The target was a MIP18 family-like domain-containing protein from Rhodospirillales.

Target sequence: MITEDEIREALRQVIDPDVGVNIVDLGLVESIRVAPEGIYVDLIMTTPACPQSAYLADQSERVAREAAKDELPVSVEVLDSPFWEPSRMSASAKAIMGWPG

Starting antibody Fv, numbered sequentially along each chain: VH: QVQLVQSGAEVKKPGASVKVSCKASGYTYVFFRTNWMRQAPGQGLEWMGWINIDDGATTYADKFQGRVTFTLDTSISTAYMELSRLRSDDTAVYYCARTVTKLPLLPSAKWGQGTLVTVSS VL: DVVMTQSPLSLPVTLGQPASISCRSSQSVLYINGWSLLHWYLQKPGQSPQLLIHLVSKRFWGVPDRFSGSGSGTDFTLKISRVEAEDVGVYYCMQNLQGLITFGQGTKLEIK

The two are predicted to dock like this:
Amino acid sequence: MITEDEIREALRQVIDPDVGVNIVDLGLVESIRVAPEGIYVDLIMTTPACPQSAYLADQSERVAREAAKDELPVSVEVLDSPFWEPSRMSASAKAIMGWPG
Amino acid sequence: QVQLVQSGAEVKKPGASVKVSCKASGYTYVFFRTNWMRQAPGQGLEWMGWINIDDGATTYADKFQGRVTFTLDTSISTAYMELSRLRSDDTAVYYCARTVTKLPLLPSAKWGQGTLVTVSS
Amino acid sequence: DVVMTQSPLSLPVTLGQPASISCRSSQSVLYINGWSLLHWYLQKPGQSPQLLIHLVSKRFWGVPDRFSGSGSGTDFTLKISRVEAEDVGVYYCMQNLQGLITFGQGTKLEIK
């Protein structure tokens, strides 16, 4: 059975087209749950009502399905909360943004 | 680490133009916005506008509309600010600073070192 | 345009004493997530501005905890609990709602 960490690593292939950074490093992945019946991914957007939300959800579903070798259905949900904030970024993304720490 | 390095000080006569460069080092594929500010001697900071590196879109503050032009050379990660029809009250230190176009929660943390432009007859 | 008004414009302070700087916006700087896009910068003599506080109250990396920010609506405050010699410079509030930046006039902090 594929792990949460393997799904998260695969999701690094998904690039936010407005920022140019992958969604994992940008801090858009709120949760991943791997269950016997399927894979559940919750995303947040950097801005509420992001016009790219459908694209990012679709790409996340595709990438997660490929990583799971199509053995499990994938459900991706874009959440309204929590709000994104800079502290959610990885150290590498922060360094790129000039946000050391 | 991101660094912003600006071109050197300039002395210009009234009526001339000046072009200040702002070269970024480090990571370059994030869609940044280059903001331009200036500061006259003994005065406060004044925002002049910005240019997006992804699509070249610009916004100019009203005070500078018609006299300032922002351009890019993405092959060398450099933004330019050109101010025309210079007057003595354009004497200032000019700064560049970066934001990320679609991340409004990130104010500019990295500023260039500043470029002194002196306009005198 | 959003006008940012600081007070005082000149702030002489005795070393070790507290300091407080006020910033008022002419209109709301509230972002759609409920947070105000209000930031504080320090420009030390001869230097570029440096970020101190972002999003009203969040200290930027490396900023000492004697600096704090607060406020809501259109009224915001920067406080220094005990002023040190290295705190000399000009303090600016800044807003960036809708990607349009405006600065306050600046508050010059000096040791008296």

All structures and outcomes here were computed predictions, not measurements.

In trial 1, with heavy-chain Y27K and light-chain N33T, the binder was expected to bind far less tightly than the starting design, which remained the parent sequence, the best design so far. Y27 had rested against target I96, and N33 against target F83. The variant could not be placed reliably on the target, so neither edit could be singled out.

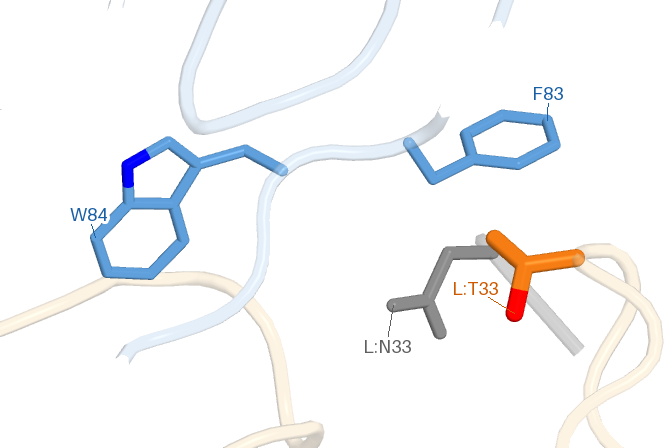
Light-chain N33T beside target F83 and W84, with the old side chain gray, the new one orange and target residues blue. Only one of the repeated predictions is pictured each time, with dashes for its possible hydrogen bonds; a bond that most other predictions lack is treated as absent in the text.

After heavy-chain L103Q/P107V in trial 2, the predicted hold was looser than that of the parent sequence. L103 had touched target V19, T46, W84 and M97, whereas glutamine kept only W84. V107 scarcely reached target W99, which proline had lain against. A polar amide probably suited this largely nonpolar patch poorly, though either edit could have contributed.

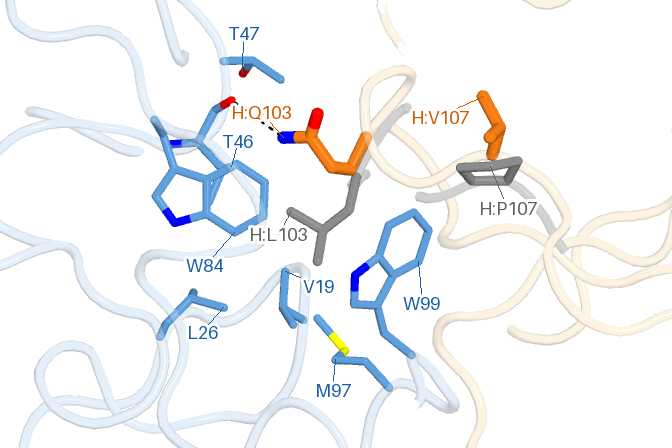
Heavy-chain L103Q/P107V among target V19, T46, W84, M97 and W99.

Trial 3, heavy-chain V100N/A109G, greatly weakened predicted binding. V100 had met target M97 and A109 target W99, and no dependable complex emerged without them. Asparagine added polarity and glycine removed a methyl group, so both may have cost hydrophobic contact.

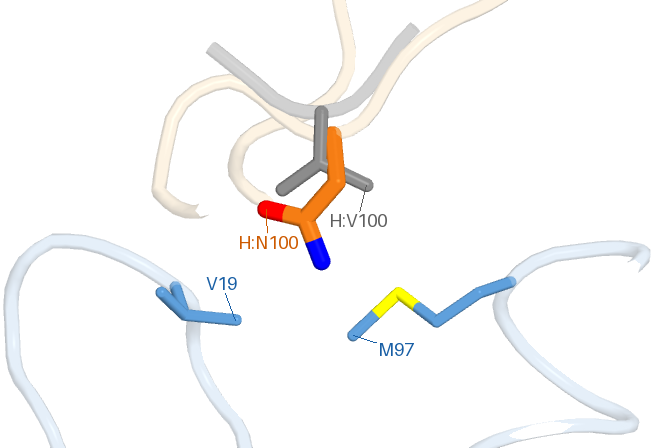
Heavy-chain V100N laid onto the pose of the parent sequence, near target V19 and M97.

Trial 4 made heavy-chain Y29A/F32M/L105H: modelled binding deteriorated sharply. Y29 had only grazed target V19 and G20, while F32 had pressed on target M97, and L105 on target W84 and P86. Those last two binder residues had more contact to lose, but the variant's placement was too uncertain to show what happened.

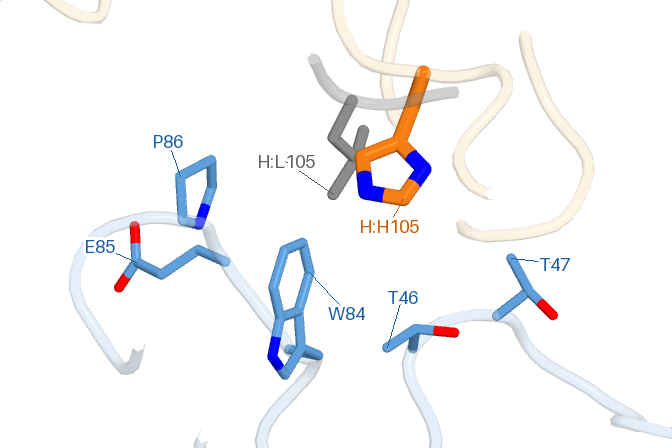
Heavy-chain L105H near target W84, E85 and P86.

The outcome of trial 5, heavy-chain F31W/L103V, was a predicted loss of binding. W31 kept the contacts with target D18 and V19 and added a hydrogen bond to the target P17 backbone. V103, like glutamine earlier, retained only target W84. Since valine is nonpolar, this suggested that leucine's shape and reach mattered as well as its hydrophobicity.

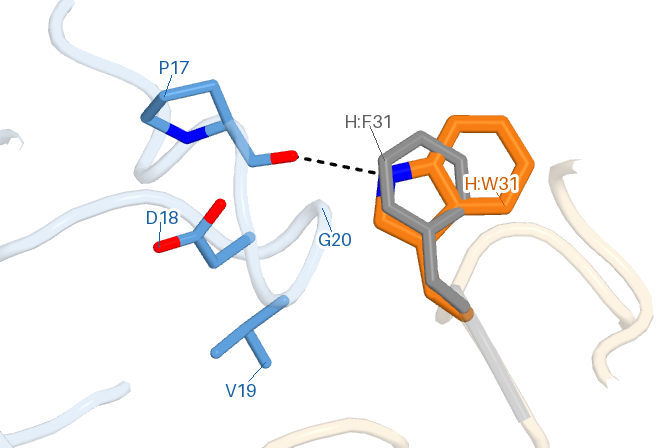
Heavy-chain F31W beside target P17, D18, V19 and G20.

With heavy-chain F32V and light-chain H54W in trial 6, the binder was expected to bind much less tightly. F32 had contacted target M97, and the framework residue H54 target W99. Shrinking one might have left a gap and enlarging the other might have caused crowding, but there was no trustworthy pose to check.

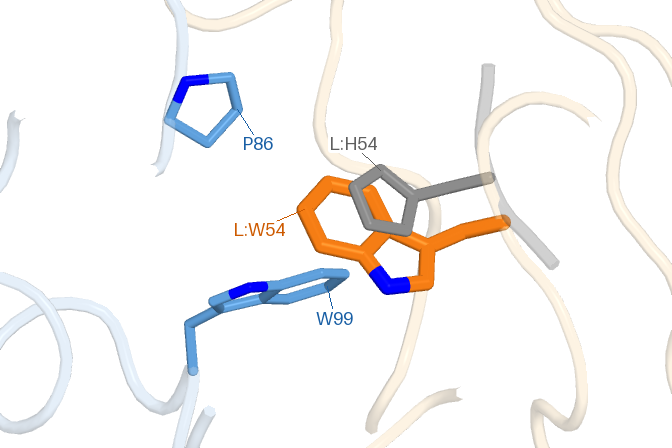
Light-chain H54W beside target P86 and W99.

After heavy-chain Y29Q/P107Y in trial 7, the modelled grip was looser than that of the parent sequence. Position 29 still only brushed target V19 and G20. Y107 kept the contact with target W99, but heavy-chain L103 lost target M97. Replacing a rigid proline may have reshaped CDR-H3, the third heavy-chain binding loop.

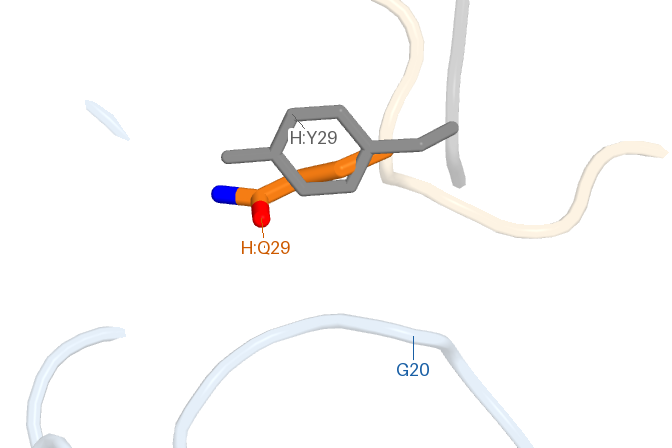
Heavy-chain Y29Q near target G20.

Trial 8, heavy-chain F31H/L106M, strengthened predicted binding, and both edits entered the parent sequence. H31 stayed against target D18 and V19 and hydrogen-bonded to the backbone of P17 and D18, which a phenyl ring cannot do. Its own backbone also bonded to that of target V19. The flexible M106 kept target P86, M89, M97 and W99 and added W84, although heavy-chain L105 lost target P86. Either edit could have supplied the gain.

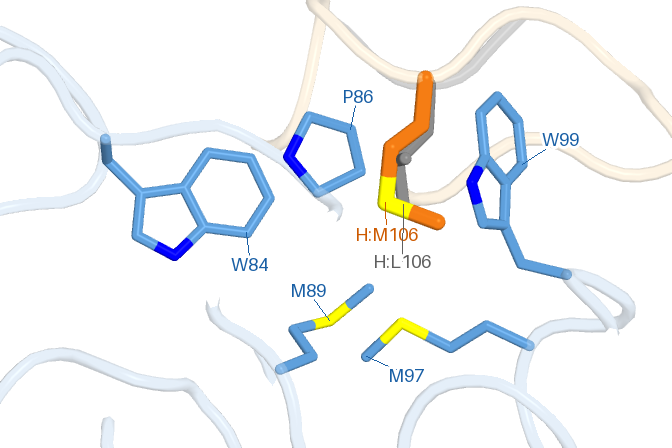
Heavy-chain L106M among target W84, P86, M89, M97 and W99.

Trial 9 made heavy-chain Y27S/V100A/A109I: computed binding fell steeply. Position 27 hardly touched target I96 before or after. The shorter A100 lost target M97, while the bulkier I109 stayed on target W99. Heavy-chain H31 also lost its hydrogen bonds to target D18 and V19, suggesting a shift that spread beyond the edited sites.

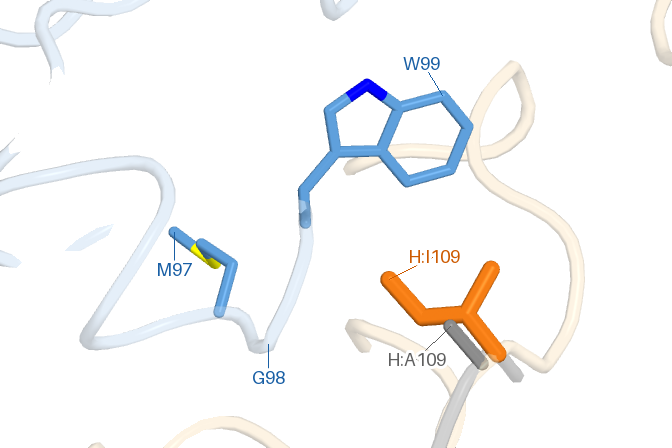
Heavy-chain A109I beside target M97, G98 and W99.

The outcome of trial 10, heavy-chain H31K/P104Y, was no real change in predicted binding, and neither edit was kept. K31 preserved the hydrogen bonds to the backbone of target P17 and V19 but not D18, so histidine did not seem essential. Position 104 made no lasting target contact in either form. Elsewhere, light-chain Y31 gained a hydrogen bond to target T47.

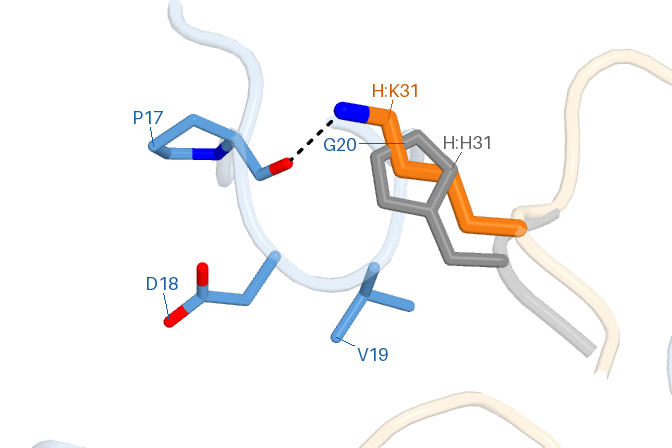
Heavy-chain H31K beside target P17, D18, V19 and G20.

With light-chain I32V/F60M/I101Y in trial 11, the binder was expected to bind more tightly, and all three edits were carried forward. V32 still met target P48, M60 still lay against target W99 and P100, and position 101 still lacked any stable target contact. Light-chain H54 newly reached target P86, but the edited residues' own contacts did not explain the gain.

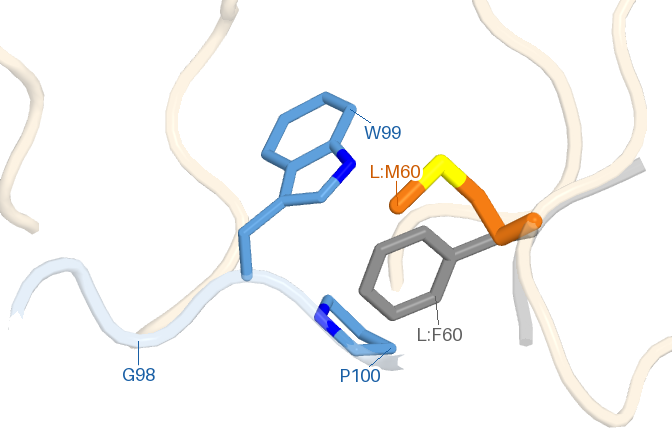
Light-chain F60M beside target G98, W99 and P100.

After heavy-chain Y29I/K110R in trial 12, the predicted hold was about as tight as that of the parent sequence, which was retained. Like the residues they replaced, I29 only skimmed target V19 and G20, and R110 target G98. Marginal contacts and a conserved positive charge were consistent with that result.

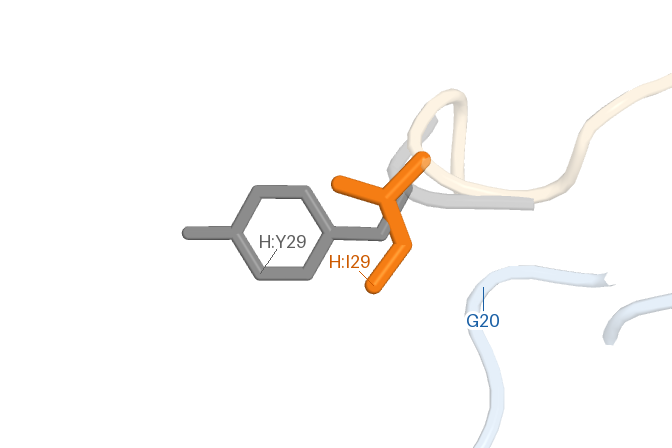
Heavy-chain Y29I near target G20.

Trial 13, heavy-chain K102F/M106V, weakened modelled binding. F102 still touched target D18 but could not replace lysine's salt bridge to it. The short, branched V106 kept target W84, P86 and W99 but no longer reached M89 or M97. Lost charge pairing and lost reach were both plausible causes.

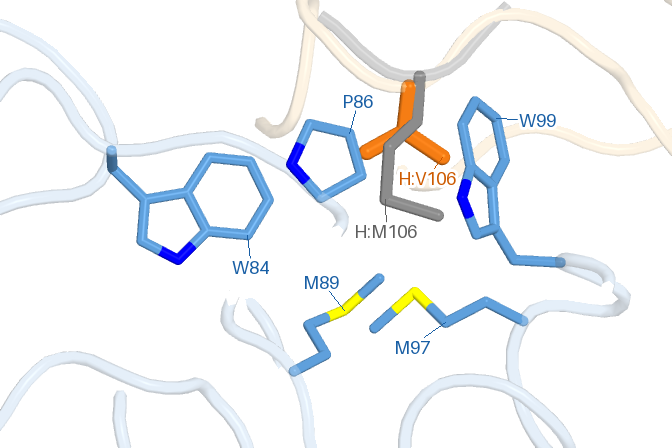
Heavy-chain M106V among target W84, P86, M89, M97 and W99.

Trial 14 made heavy-chain Y29H/K110L: predicted binding improved, and this variant became the parent sequence. H29 remained at the fringe of target V19 and G20. L110 settled against target G98, which lysine had only grazed, although heavy-chain L103 lost target M97. An uncharged side chain may have fitted more easily beside the glycine, but the two edits were not separated.

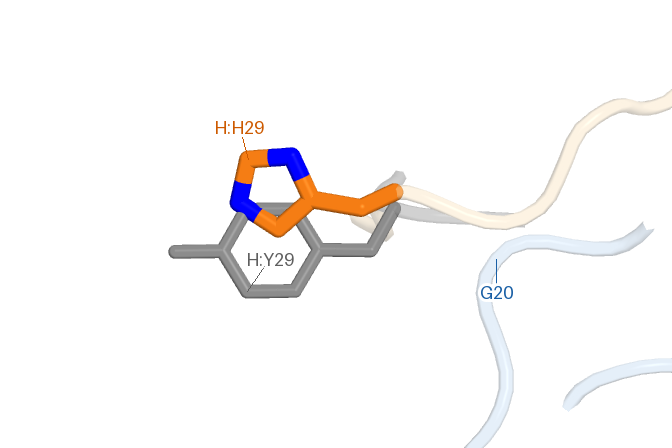
Heavy-chain Y29H near target G20.

The outcome of trial 15, heavy-chain L110K with light-chain V32S/M60F, was a large predicted loss of binding. K110 maintained contact with target G98 here, so the visible losses lay in the light chain. The small, polar S32 scarcely met target P48, F60 kept target W99 but lost P100, and H54 lost target P86. Thinner packing on these prolines may have contributed.

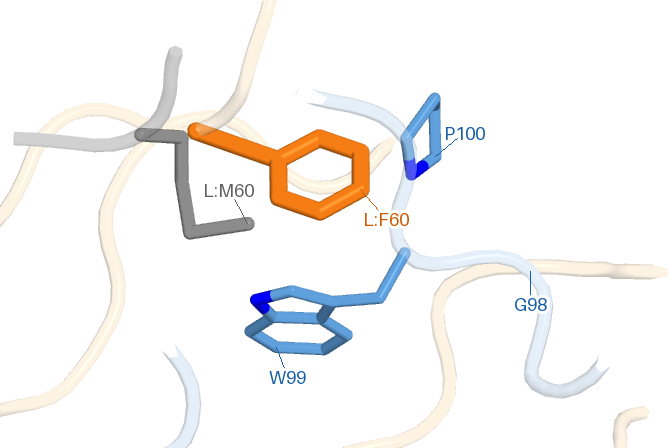
Light-chain M60F beside target G98, W99 and P100.

With heavy-chain M106L/L110K in trial 16, the binder was expected to bind less tightly. Both edits restored starting residues. L106 lost target W84 and M97, and K110 only brushed target G98. Heavy-chain L103 regained target M97, apparently without compensating. This supported M106 and L110 as a pair without showing which mattered more.

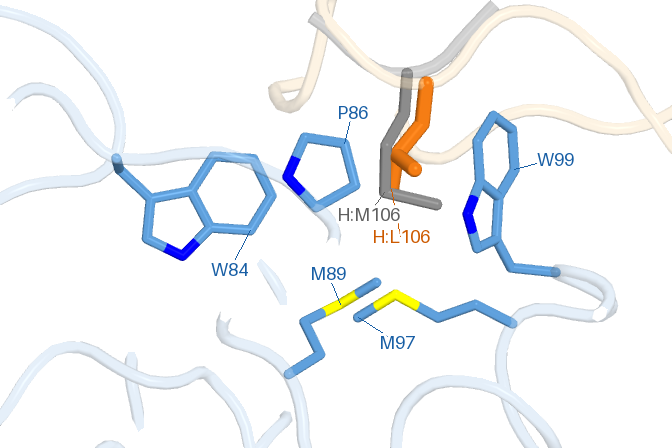
Heavy-chain M106L among target W84, P86, M89, M97 and W99.

After heavy-chain T28H/F32D and light-chain W61V in trial 17, the computed hold was far looser than that of the parent sequence. T28 had touched target I96, F32 target I96 and M97, and W61 target P100 and G101. Removing two aromatic side chains and putting a charge beside nonpolar residues was probably costly, though no reliable arrangement of the complex was obtained.

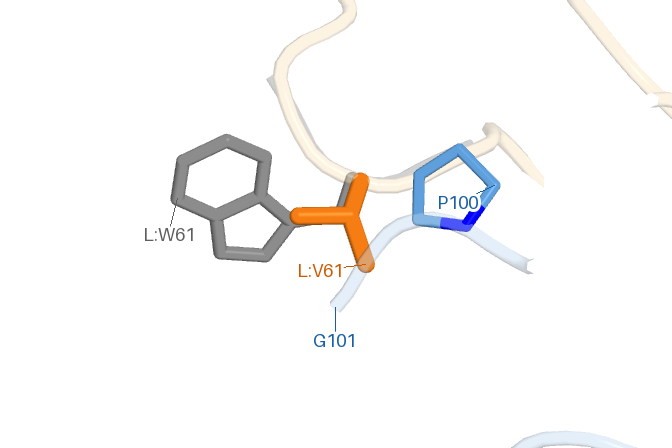
Light-chain W61V laid onto the pose of the parent sequence, near target P100 and G101.

Trial 18, heavy-chain M106L with light-chain H54Y, greatly weakened predicted binding. L106 retained only target P86 and W99. Y54 touched the same two residues, as histidine had, but heavy-chain H31 lost its hydrogen bonds to target P17 and D18. The larger ring may have displaced the binder, an idea also consistent with the earlier tryptophan variant, though neither was tested alone.

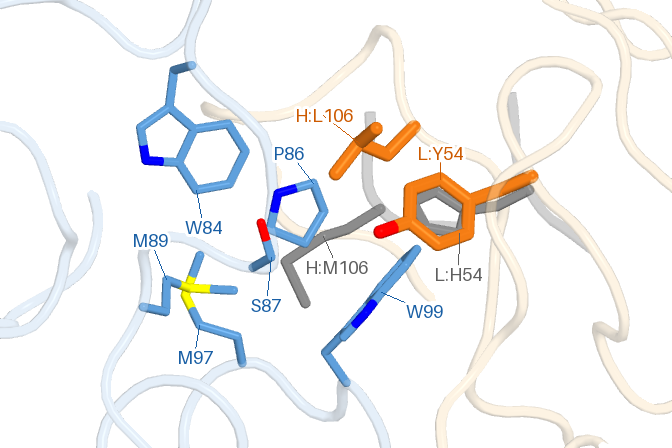
Heavy-chain M106L and light-chain H54Y among target W84, P86, M89, M97 and W99.

The best design overall came from trial 14 and was predicted to bind far better than the start. It carried heavy-chain Y29H/F31H/L106M/K110L and light-chain I32V/F60M/I101Y.

Final sequence: VH: QVQLVQSGAEVKKPGASVKVSCKASGYTHVHFRTNWMRQAPGQGLEWMGWINIDDGATTYADKFQGRVTFTLDTSISTAYMELSRLRSDDTAVYYCARTVTKLPLMPSALWGQGTLVTVSS VL: DVVMTQSPLSLPVTLGQPASISCRSSQSVLYVNGWSLLHWYLQKPGQSPQLLIHLVSKRMWGVPDRFSGSGSGTDFTLKISRVEAEDVGVYYCMQNLQGLYTFGQGTKLEIK

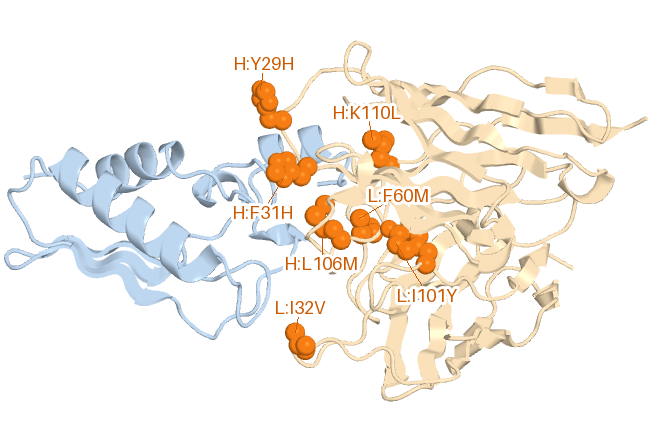
The whole final complex, with the target pale blue, the binder pale orange and side chains that differ from the start as orange spheres.

Since every trial combined edits, preferences at single positions remained inferences. The predictions favored a nonpolar core over target V19, W84, P86, M89, I96, M97 and W99. In the heavy chain, that meant an aromatic F32, aliphatic V100 and L103, a long, flexible M106, and compact P107 and A109, with L110 beside target G98. In the light chain, the favored design placed V32 on target P48, H54 on target P86 and W99, and M60 and W61 around target P100.

Polar groups were favored where they had partners: a hydrogen-bond donor at heavy-chain position 31 for the target backbone around P17, and heavy-chain K102 near target D18. Light-chain K58 formed a salt bridge with target E85 but was never varied. Heavy-chain positions 29 and 104 appeared more tolerant. The predictions argued against shortening the core side chains or making them polar, replacing heavy-chain P107, and enlarging light-chain H54.